# Mutating a minibinder against a Romboutsia collagen-like protein

The target is a collagen-like triple helix repeat-containing protein from Romboutsia.

Target sequence: ATGPQGPAGAQGATGPQGPAGPNVVADNADIYRVTNTAVISQGNTIPFDASLINSPSGAISFTNGNSTINLGANMTFFVRFTATSETGIPYAIGLRLNGLGINGSIASAQVADTSISNGAIVKTGATGGQLDLFVSFANQTISLLKFETSLQIIRLA

Starting binder sequence: SEARREHTRRAAGRFLRHLIDLARGNAGLRAQAKDTFRFILAEDEDPVVKEQARQAIAELDEIDRQ

Predicted complex (target, then binder):
Amino acid sequence: ATGPQGPAGAQGATGPQGPAGPNVVADNADIYRVTNTAVISQGNTIPFDASLINSPSGAISFTNGNSTINLGANMTFFVRFTATSETGIPYAIGLRLNGLGINGSIASAQVADTSISNGAIVKTGATGGQLDLFVSFANQTISLLKFETSLQIIRLA
Amino acid sequence: SEARREHTRRAAGRFLRHLIDLARGNAGLRAQAKDTFRFILAEDEDPVVKEQARQAIAELDEIDRQ
């Protein structure tokens, strides 16, 4: 059989759950901390305990409590994060794809209770990708604040 | 501190509203949001945040009934 039509072109949003709007791939995710983290050390990943995954294609999957977000193969995503720590300054966090740091995604804080943010365009290969946020530098453990620590993913292609 | 506590309560309120708004039109997302709100209700120590979560669940339940 032919592959499924892409959603019959710009099939307008009607009925109970219309498709994503024109010009936007439907897959996205909002991923959060809603409890303060346990203390986290340099080299460790940041777990997230809440999410809204709107990914009808399955391109983005995540289980609350984990640190790893699974991304589909041969795709392009925009990823952005924000974080606030009450402890462990100075520190830095950044994105990794398949355990490898993504250049340009590092953000650092010199002052506690300060929001930091960064992001990256992420491309996956034929086997997809495992995305995480990790502590690239910290002299002491950090403690990320609930409701002020989150990560967003939007599929671009 | 008292200022920290009040800041966190406001952040919680904005977070809950954000999730309700994102999930409003999609039953699957409403289920995910309610799971998050129940988790907050179970884990948070602040009675104000817990009450906010309780109210958020009730709002989504009402939407589900419509």
């Amino acid at each position: 059989a032919t592959g499924p039509q892409g959603p019959a072109g710009a099939q307008g949003a009607t009925g109970p759950q219309g498709p994503a709007g024109p010009n936007v791939v439907a897959d996205n995710a909002d991923i959060y901390r809603v409890t303060n983290t346990a203390v986290i050390s340099q080299g460790n990943t940041i777990p997230f305990d809440a999410s809204l995954i709107n990914s009808p294609s399955g391109a983005i999957s995540f289980t609350n409590g984990n640190s790893t977000i699974n991304l589909g193969a041969n795709m392009t995503f925009f990823v952005r994060f924000t974080a606030t720590s009450e402890t462990g300054i100075p520190y830095a966090i950044g994105l990794r794809l398949n355990g490898l740091g993504i250049n340009g995604s590092i953000a650092s804080a010199q002052v506690a209770d300060t929001s930091i943010s960064n992001g990256a365009i992420v491309k996956t290969g034929a086997t997809g990708g495992q995305l995480d946020l990790f502590v690239s530098f910290a002299n002491q453990t950090i403690s990320l604040l609930k409701f002020e620590t989150s990560l967003q993913i939007i599929r671009l292609a | 501190s008292e200022a920290r506590r009040e800041h966190t309560r406001r952040a919680a309120g904005r977070f809950l509203r954000h999730l309700i708004d994102l999930a409003r039109g999609n039953a699957g997302l409403r289920a995910q949001a309610k799971d998050t709100f129940r988790f907050i209700l179970a884990e948070d120590e602040d009675p104000v945040v817990k009450e906010q979560a309780r109210q958020a669940i009730a709002e989504l339940d009402e939407i589900d009934r419509q």

All structures and binding effects described here are computed predictions, not laboratory measurements.

## A12I

In the binder's first helix, A12 rests against target F147. What happens when it becomes the larger isoleucine?

Predicted binding is weaker than for the starting design, which remains the parent that each new design is built from and compared with. I12 still touches F147, so the contacts do not explain the loss. Isoleucine branches at its beta carbon and may sit less comfortably than alanine at this point in the helix.

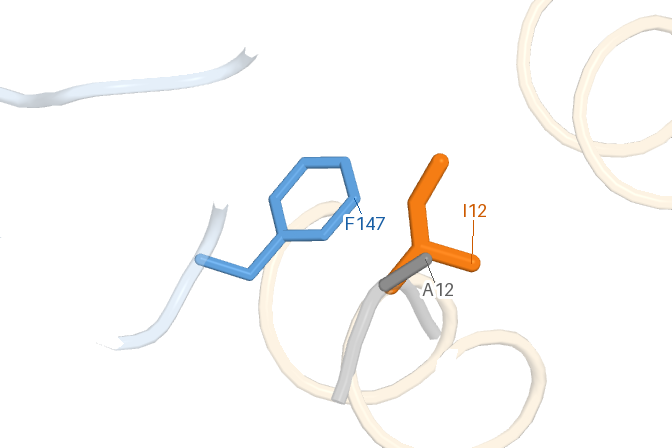
A12I beside target F147, with the old side chain in gray, the new one in orange and target residues in blue. Dashes in these pictures mark polar contacts in a single prediction; the text goes by what most predictions agree on, which may be fewer bonds.

## G25N

Binder G25 lies in the loop after the first helix and has no lasting contact with the target. Does asparagine here make a difference?

The mutation is predicted to be tolerated, with no gain, and is not kept. N25 also stays clear of the target. Asparagine can adopt some of the backbone shapes that glycine favors, which may let it stand in here.

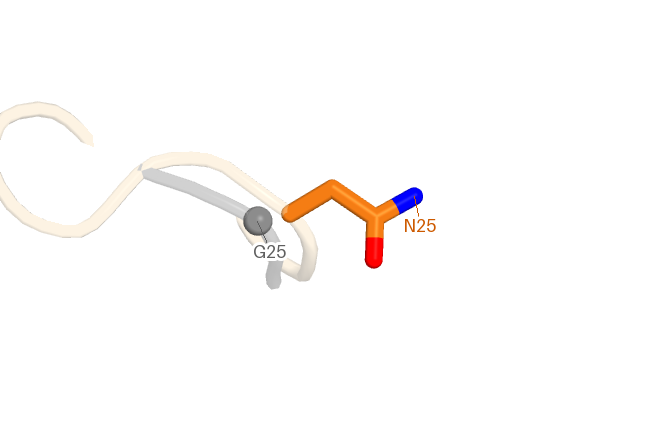
G25N, with no target residue near enough to be drawn.

## N26S

In the same binder loop, N26 only grazes target N54. How does the shorter serine fare?

Predicted binding is about the same, so the parent stays. S26 has no persistent contact with the target, which suggests that the faint touch on N54 contributes little.

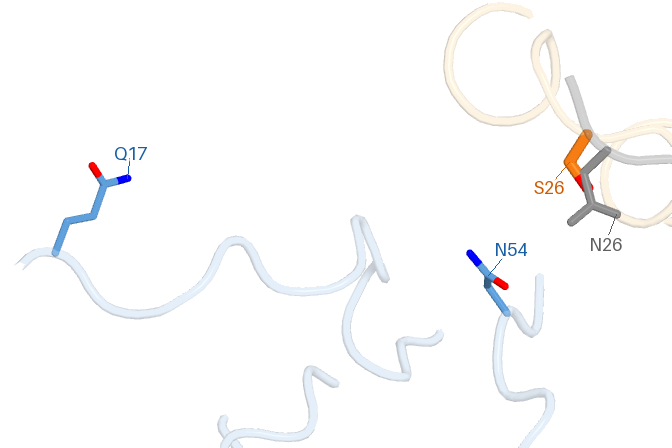
N26S with target Q17 and N54.

## I40V

I40, in the binder's second helix, leans on target V34. What is the effect of trimming it to valine?

Affinity is expected to hold roughly steady, and the mutation is not adopted. V40 touches both V34 and F147. Elsewhere, binder R4 gains a salt bridge with target E86, and binder T8 meets target K146. Either branched hydrophobic residue seems to serve, and the added contacts bring no evident benefit.

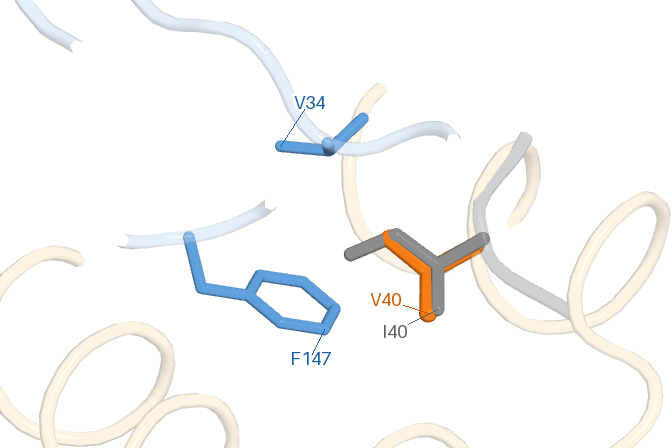
I40V with target V34 and F147.

## F15M

Binder F15 reaches from the first helix to a hydrophobic patch formed by target Y32, V34 and F147. Can methionine take its place?

This swap is predicted to be tolerated, though it does not displace the parent. M15 reaches the same target residues. A long, flexible, nonpolar side chain apparently covers the patch about as well as an aromatic ring.

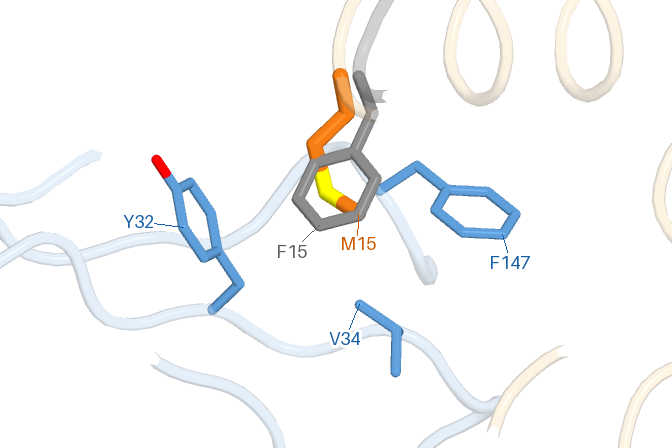
F15M with target Y32, V34 and F147.

## A12F

The small side chain of binder A12 sits against target F147. What if it becomes phenylalanine?

Predicted binding hardly changes, and alanine stays. F12 keeps the contact with F147, while binder T8 picks up target K146. Because this large ring is accepted, size alone is unlikely to explain the isoleucine result. Beta branching remains a plausible cause.

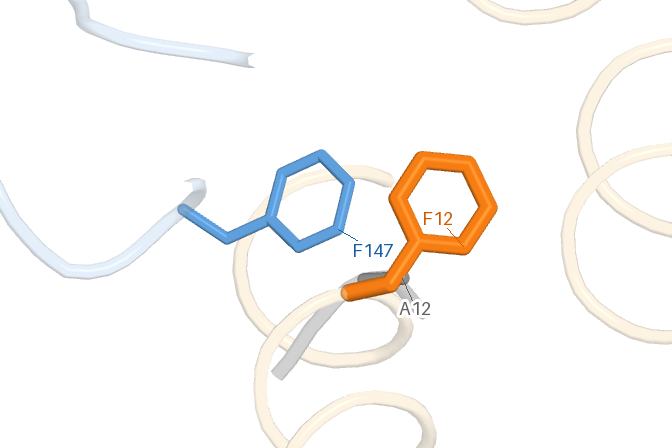
A12F beside target F147.

## N26H

Binder N26 brushes target N54 from its loop. Does a histidine ring alter the picture?

No real change in affinity is expected, and the parent is retained. H26 skims N54 just as lightly. With asparagine, serine and histidine performing alike, this position seems to have little influence on the interface.

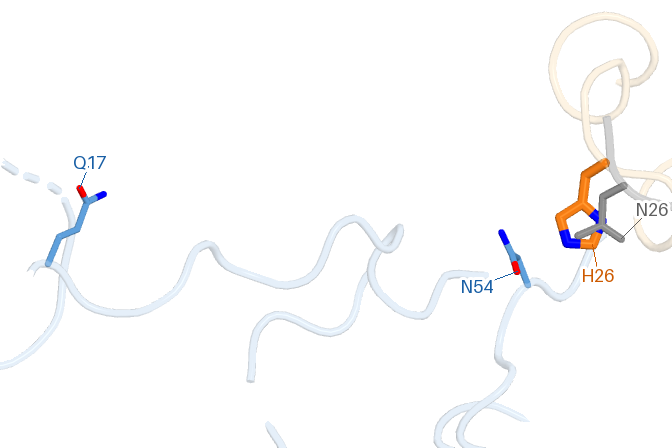
N26H with target Q17 and N54.

## T36W

T36, in the binder's second helix, lies against A50 on a target strand. How does the design respond to tryptophan here?

The mutation is predicted to be severely damaging and is discarded. W36 spreads over target D49, A50, S51 and N64 and forms a hydrogen bond with the S51 backbone, but binder F39 loses its contact with D49. The bulky ring probably disturbs the way the helix lies on the target, at a cost that its own contacts cannot repay.

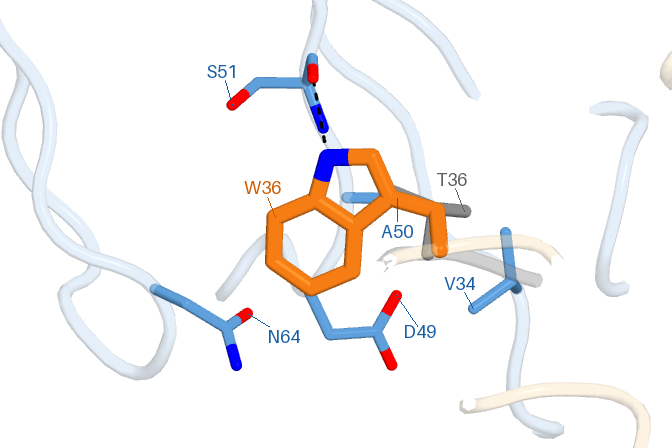
T36W with target V34, D49, A50, S51 and N64.

## F39L

One helical turn further along, binder F39 touches target V34, T35 and D49. What does leucine do in its place?

F39L is expected to enhance affinity, and this design becomes the parent. L39 keeps V34 and D49 and gives up T35. Meanwhile, binder T36 now rests against target Y32 and forms a hydrogen bond with it. The smaller hydrophobic side chain may let the second helix settle into a position where the threonine hydroxyl can reach the tyrosine.

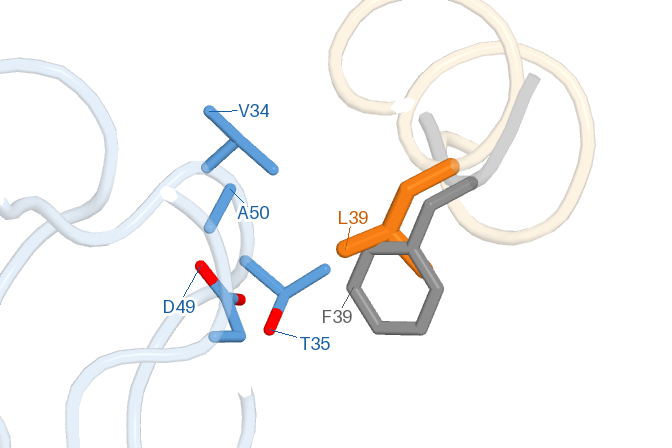
F39L with target V34, T35, D49 and A50.

## E45L

Binder E45, in the loop after the second helix, makes no sustained contact with the target. What follows from replacing it with leucine?

Predicted binding is weaker, so the F39L parent stands. L45 does not engage the target either, and the contacts offer no explanation. Losing a negative charge in the neighborhood of target K146 could matter, as could leaving a hydrophobic group exposed on a loop.

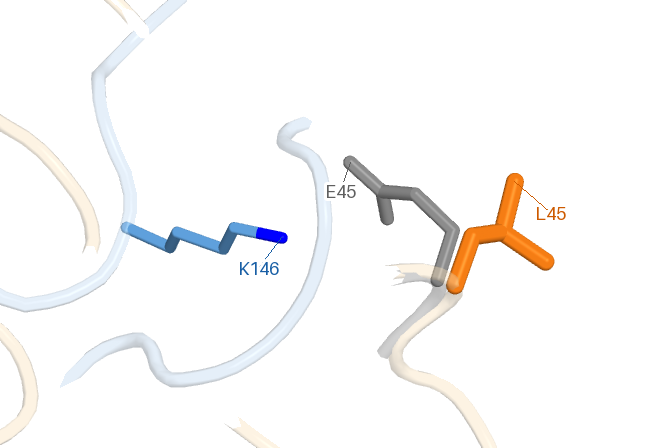
E45L with target K146.

## E45Y

Would tyrosine, an aromatic residue with a polar tip, suit the place of binder E45, which has no regular partner on the target?

This mutation is expected to reduce affinity, and glutamate stays. Y45 finds no partner of its own. Binder T36 gains a contact with target V34, while binder L29 loses one with target L52. Both replacements at position 45 remove a charge and add hydrophobic surface, so glutamate may help through longer-range attraction or by keeping the loop well solvated.

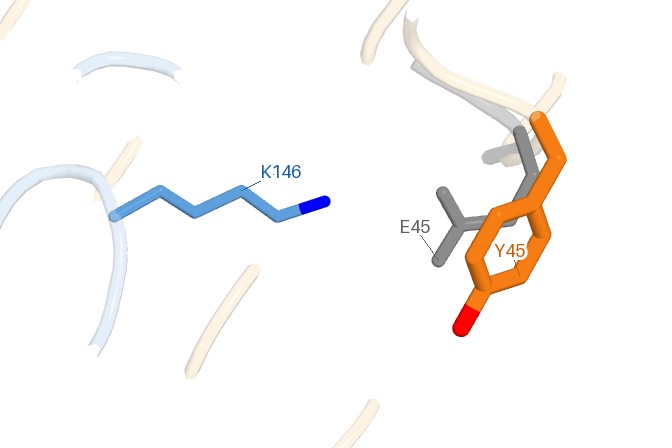
E45Y with target K146.

## F15P

Binder F15 covers target Y32, V34 and F147 from within the first helix. What does proline do at this position?

Predicted binding is much weaker, and the design is dropped. P15 no longer holds any part of the patch, and binder H18 loses its hydrogen bond to target D30. Proline lacks both the reach of phenylalanine or methionine and the backbone NH that a helix relies on. It probably leaves the patch uncovered and distorts the helix as well.

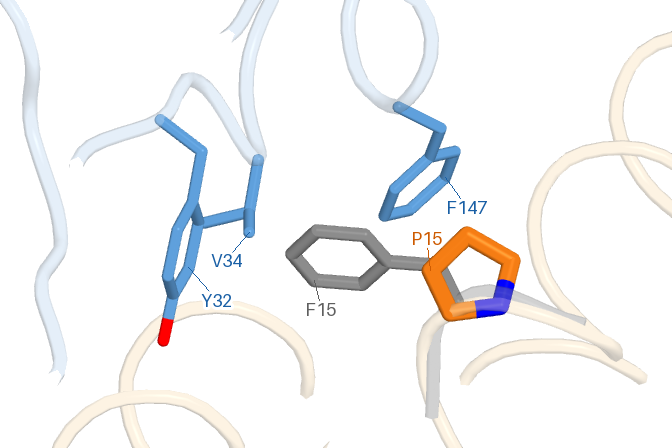
F15P with target Y32, V34 and F147.

## E43K

At the end of the binder's second helix, E43 touches target T35. Does reversing its charge matter?

Lysine is predicted to be tolerated, but the parent is unchanged. K43 maintains the contact with T35, and binder R4 comes up against target E86. Threonine is uncharged, so this contact may depend more on a long side chain than on the sign of its charge.

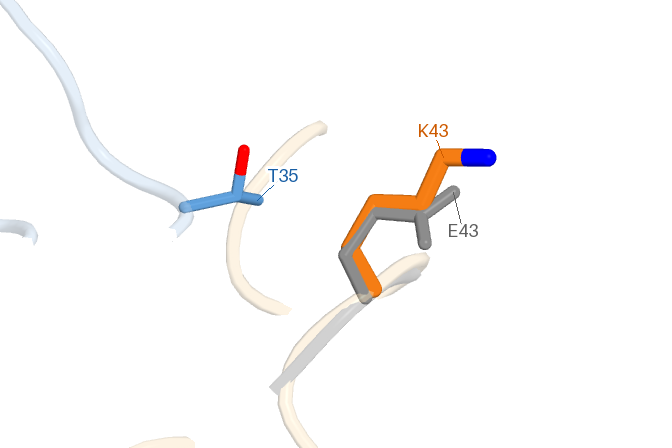
E43K with target T35.

## A12I with L39 present

Binder A12 still adjoins target F147 in the parent carrying F39L. How does isoleucine fare in this background?

It is again predicted to be damaging and is left out. I12 touches F147 as alanine does, so the contacts give no reason. The same result in both backgrounds points to a local cause, possibly the beta branching that alanine and phenylalanine lack.

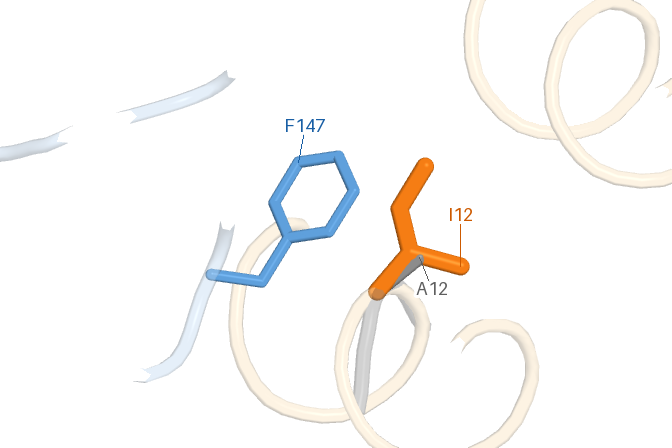
A12I beside target F147.

## T36F

In the current parent, binder T36 touches target Y32 and A50 and forms a hydrogen bond with Y32. What comes of substituting phenylalanine?

T36F is expected to reduce affinity, so threonine is retained. F36 contacts target Y32, V34, A50, S51 and L52, but has no hydroxyl for the hydrogen bond. Binder H18 also loses its bond to target D30, and binder L39 takes over from E43 in touching target T35. As with tryptophan, a large ring seems to unsettle the surrounding interface.

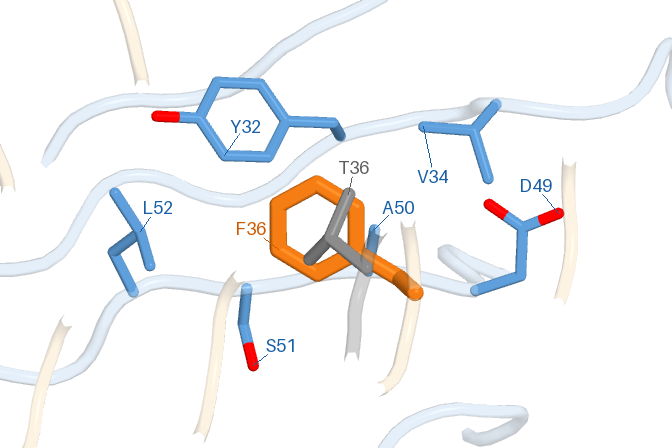
T36F with target Y32, V34, D49, A50, S51 and L52.

## H18R

From the binder's first helix, H18 forms a hydrogen bond with target D30. How does arginine compare?

The mutation is predicted to be advantageous, and the new parent carries both F39L and H18R. R18 forms a salt bridge with D30. Histidine is mostly uncharged at neutral pH, whereas arginine stays positive and can also donate hydrogen bonds, which likely makes it a better partner for the aspartate.

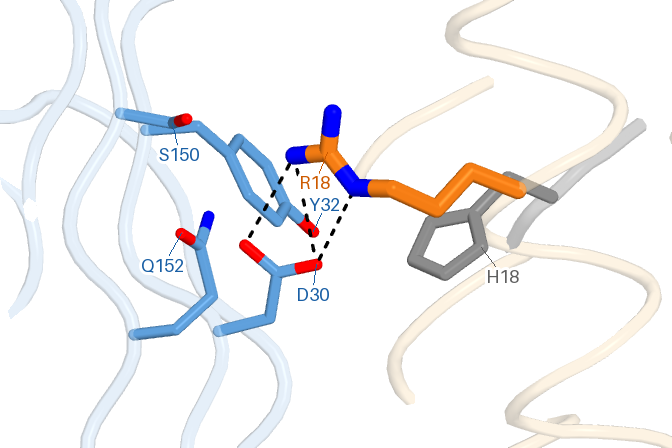
H18R with target D30, Y32, S150 and Q152.

## D44E

Binder D44, in the loop after the second helix, forms a salt bridge with target K146. What happens when it is lengthened to glutamate?

Predicted binding is essentially unchanged, and aspartate stays. E44 preserves the salt bridge. The loop and the lysine are probably flexible enough to absorb the extra length.

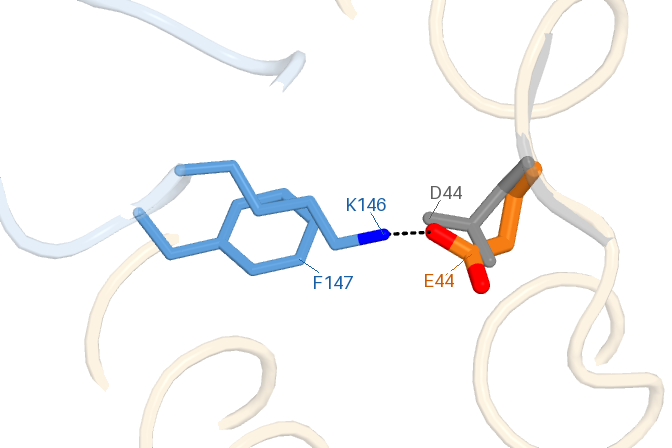
D44E with target K146 and F147.

## A33Q

A33, in the binder's second helix, lies just within reach of target L52. What is the effect of the longer, polar glutamine?

Affinity is expected to fall sharply, and the mutation is rejected. Q33 presses against L52 and forms a hydrogen bond with target Y32, but binder T36 loses its own bond to Y32. In the first helix, binder L19 parts from target L52, and binder L22 from target D30. Glutamine seems to crowd a tight space, competing for the tyrosine and displacing its neighbors.

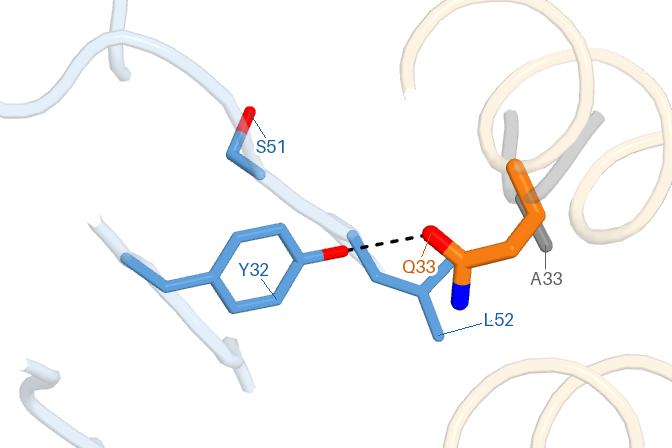
A33Q with target Y32, S51 and L52.

## The resulting design

The best design overall is F39L+H18R. Its predicted binding is much stronger than that of the starting design, and its interface is modelled with confidence.

Final binder sequence: SEARREHTRRAAGRFLRRLIDLARGNAGLRAQAKDTFRLILAEDEDPVVKEQARQAIAELDEIDRQ

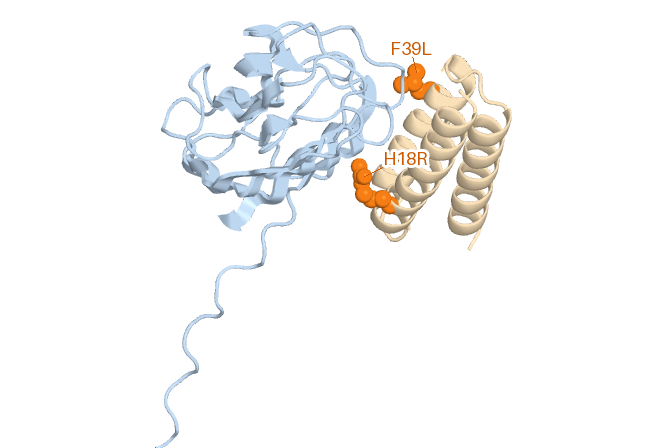
The final complex, with the target in pale blue, the binder in pale orange and the side chains changed by F39L+H18R as orange spheres.

## What this target wants from a binder

The predictions favor hydrophobic cover over target Y32, V34, L52 and F147. Binder position 15 is central and suits a large nonpolar residue, either phenylalanine or methionine. Position 39 does better with leucine than with phenylalanine, and position 40 accepts isoleucine or valine. Binder L19 and L22 lie against target L52, and binder T8 and V49 against target F147, although no design tests these positions.

Around this core, the predictions favor matched charges: arginine at binder position 18 for target D30, and either acidic residue at 44 for target K146. The model also pairs binder R4 with target D113, and shows hydrogen bonds from binder H7 to target E148 and from binder Q32 to the backbone of target I53, all likewise untested.

Small side chains are favored where the second helix lies close to the target, with alanine at binder position 33 and threonine at 36, whose hydroxyl bonds to target Y32. Binder positions 25, 26 and 43 appear permissive for the substitutions tried.

The predictions argue against proline at binder position 15, glutamine at 33, large aromatic rings at 36, isoleucine at 12, and leucine or tyrosine in place of E45. They give particular reason to avoid a larger side chain that gains contacts of its own while breaking those of its neighbors.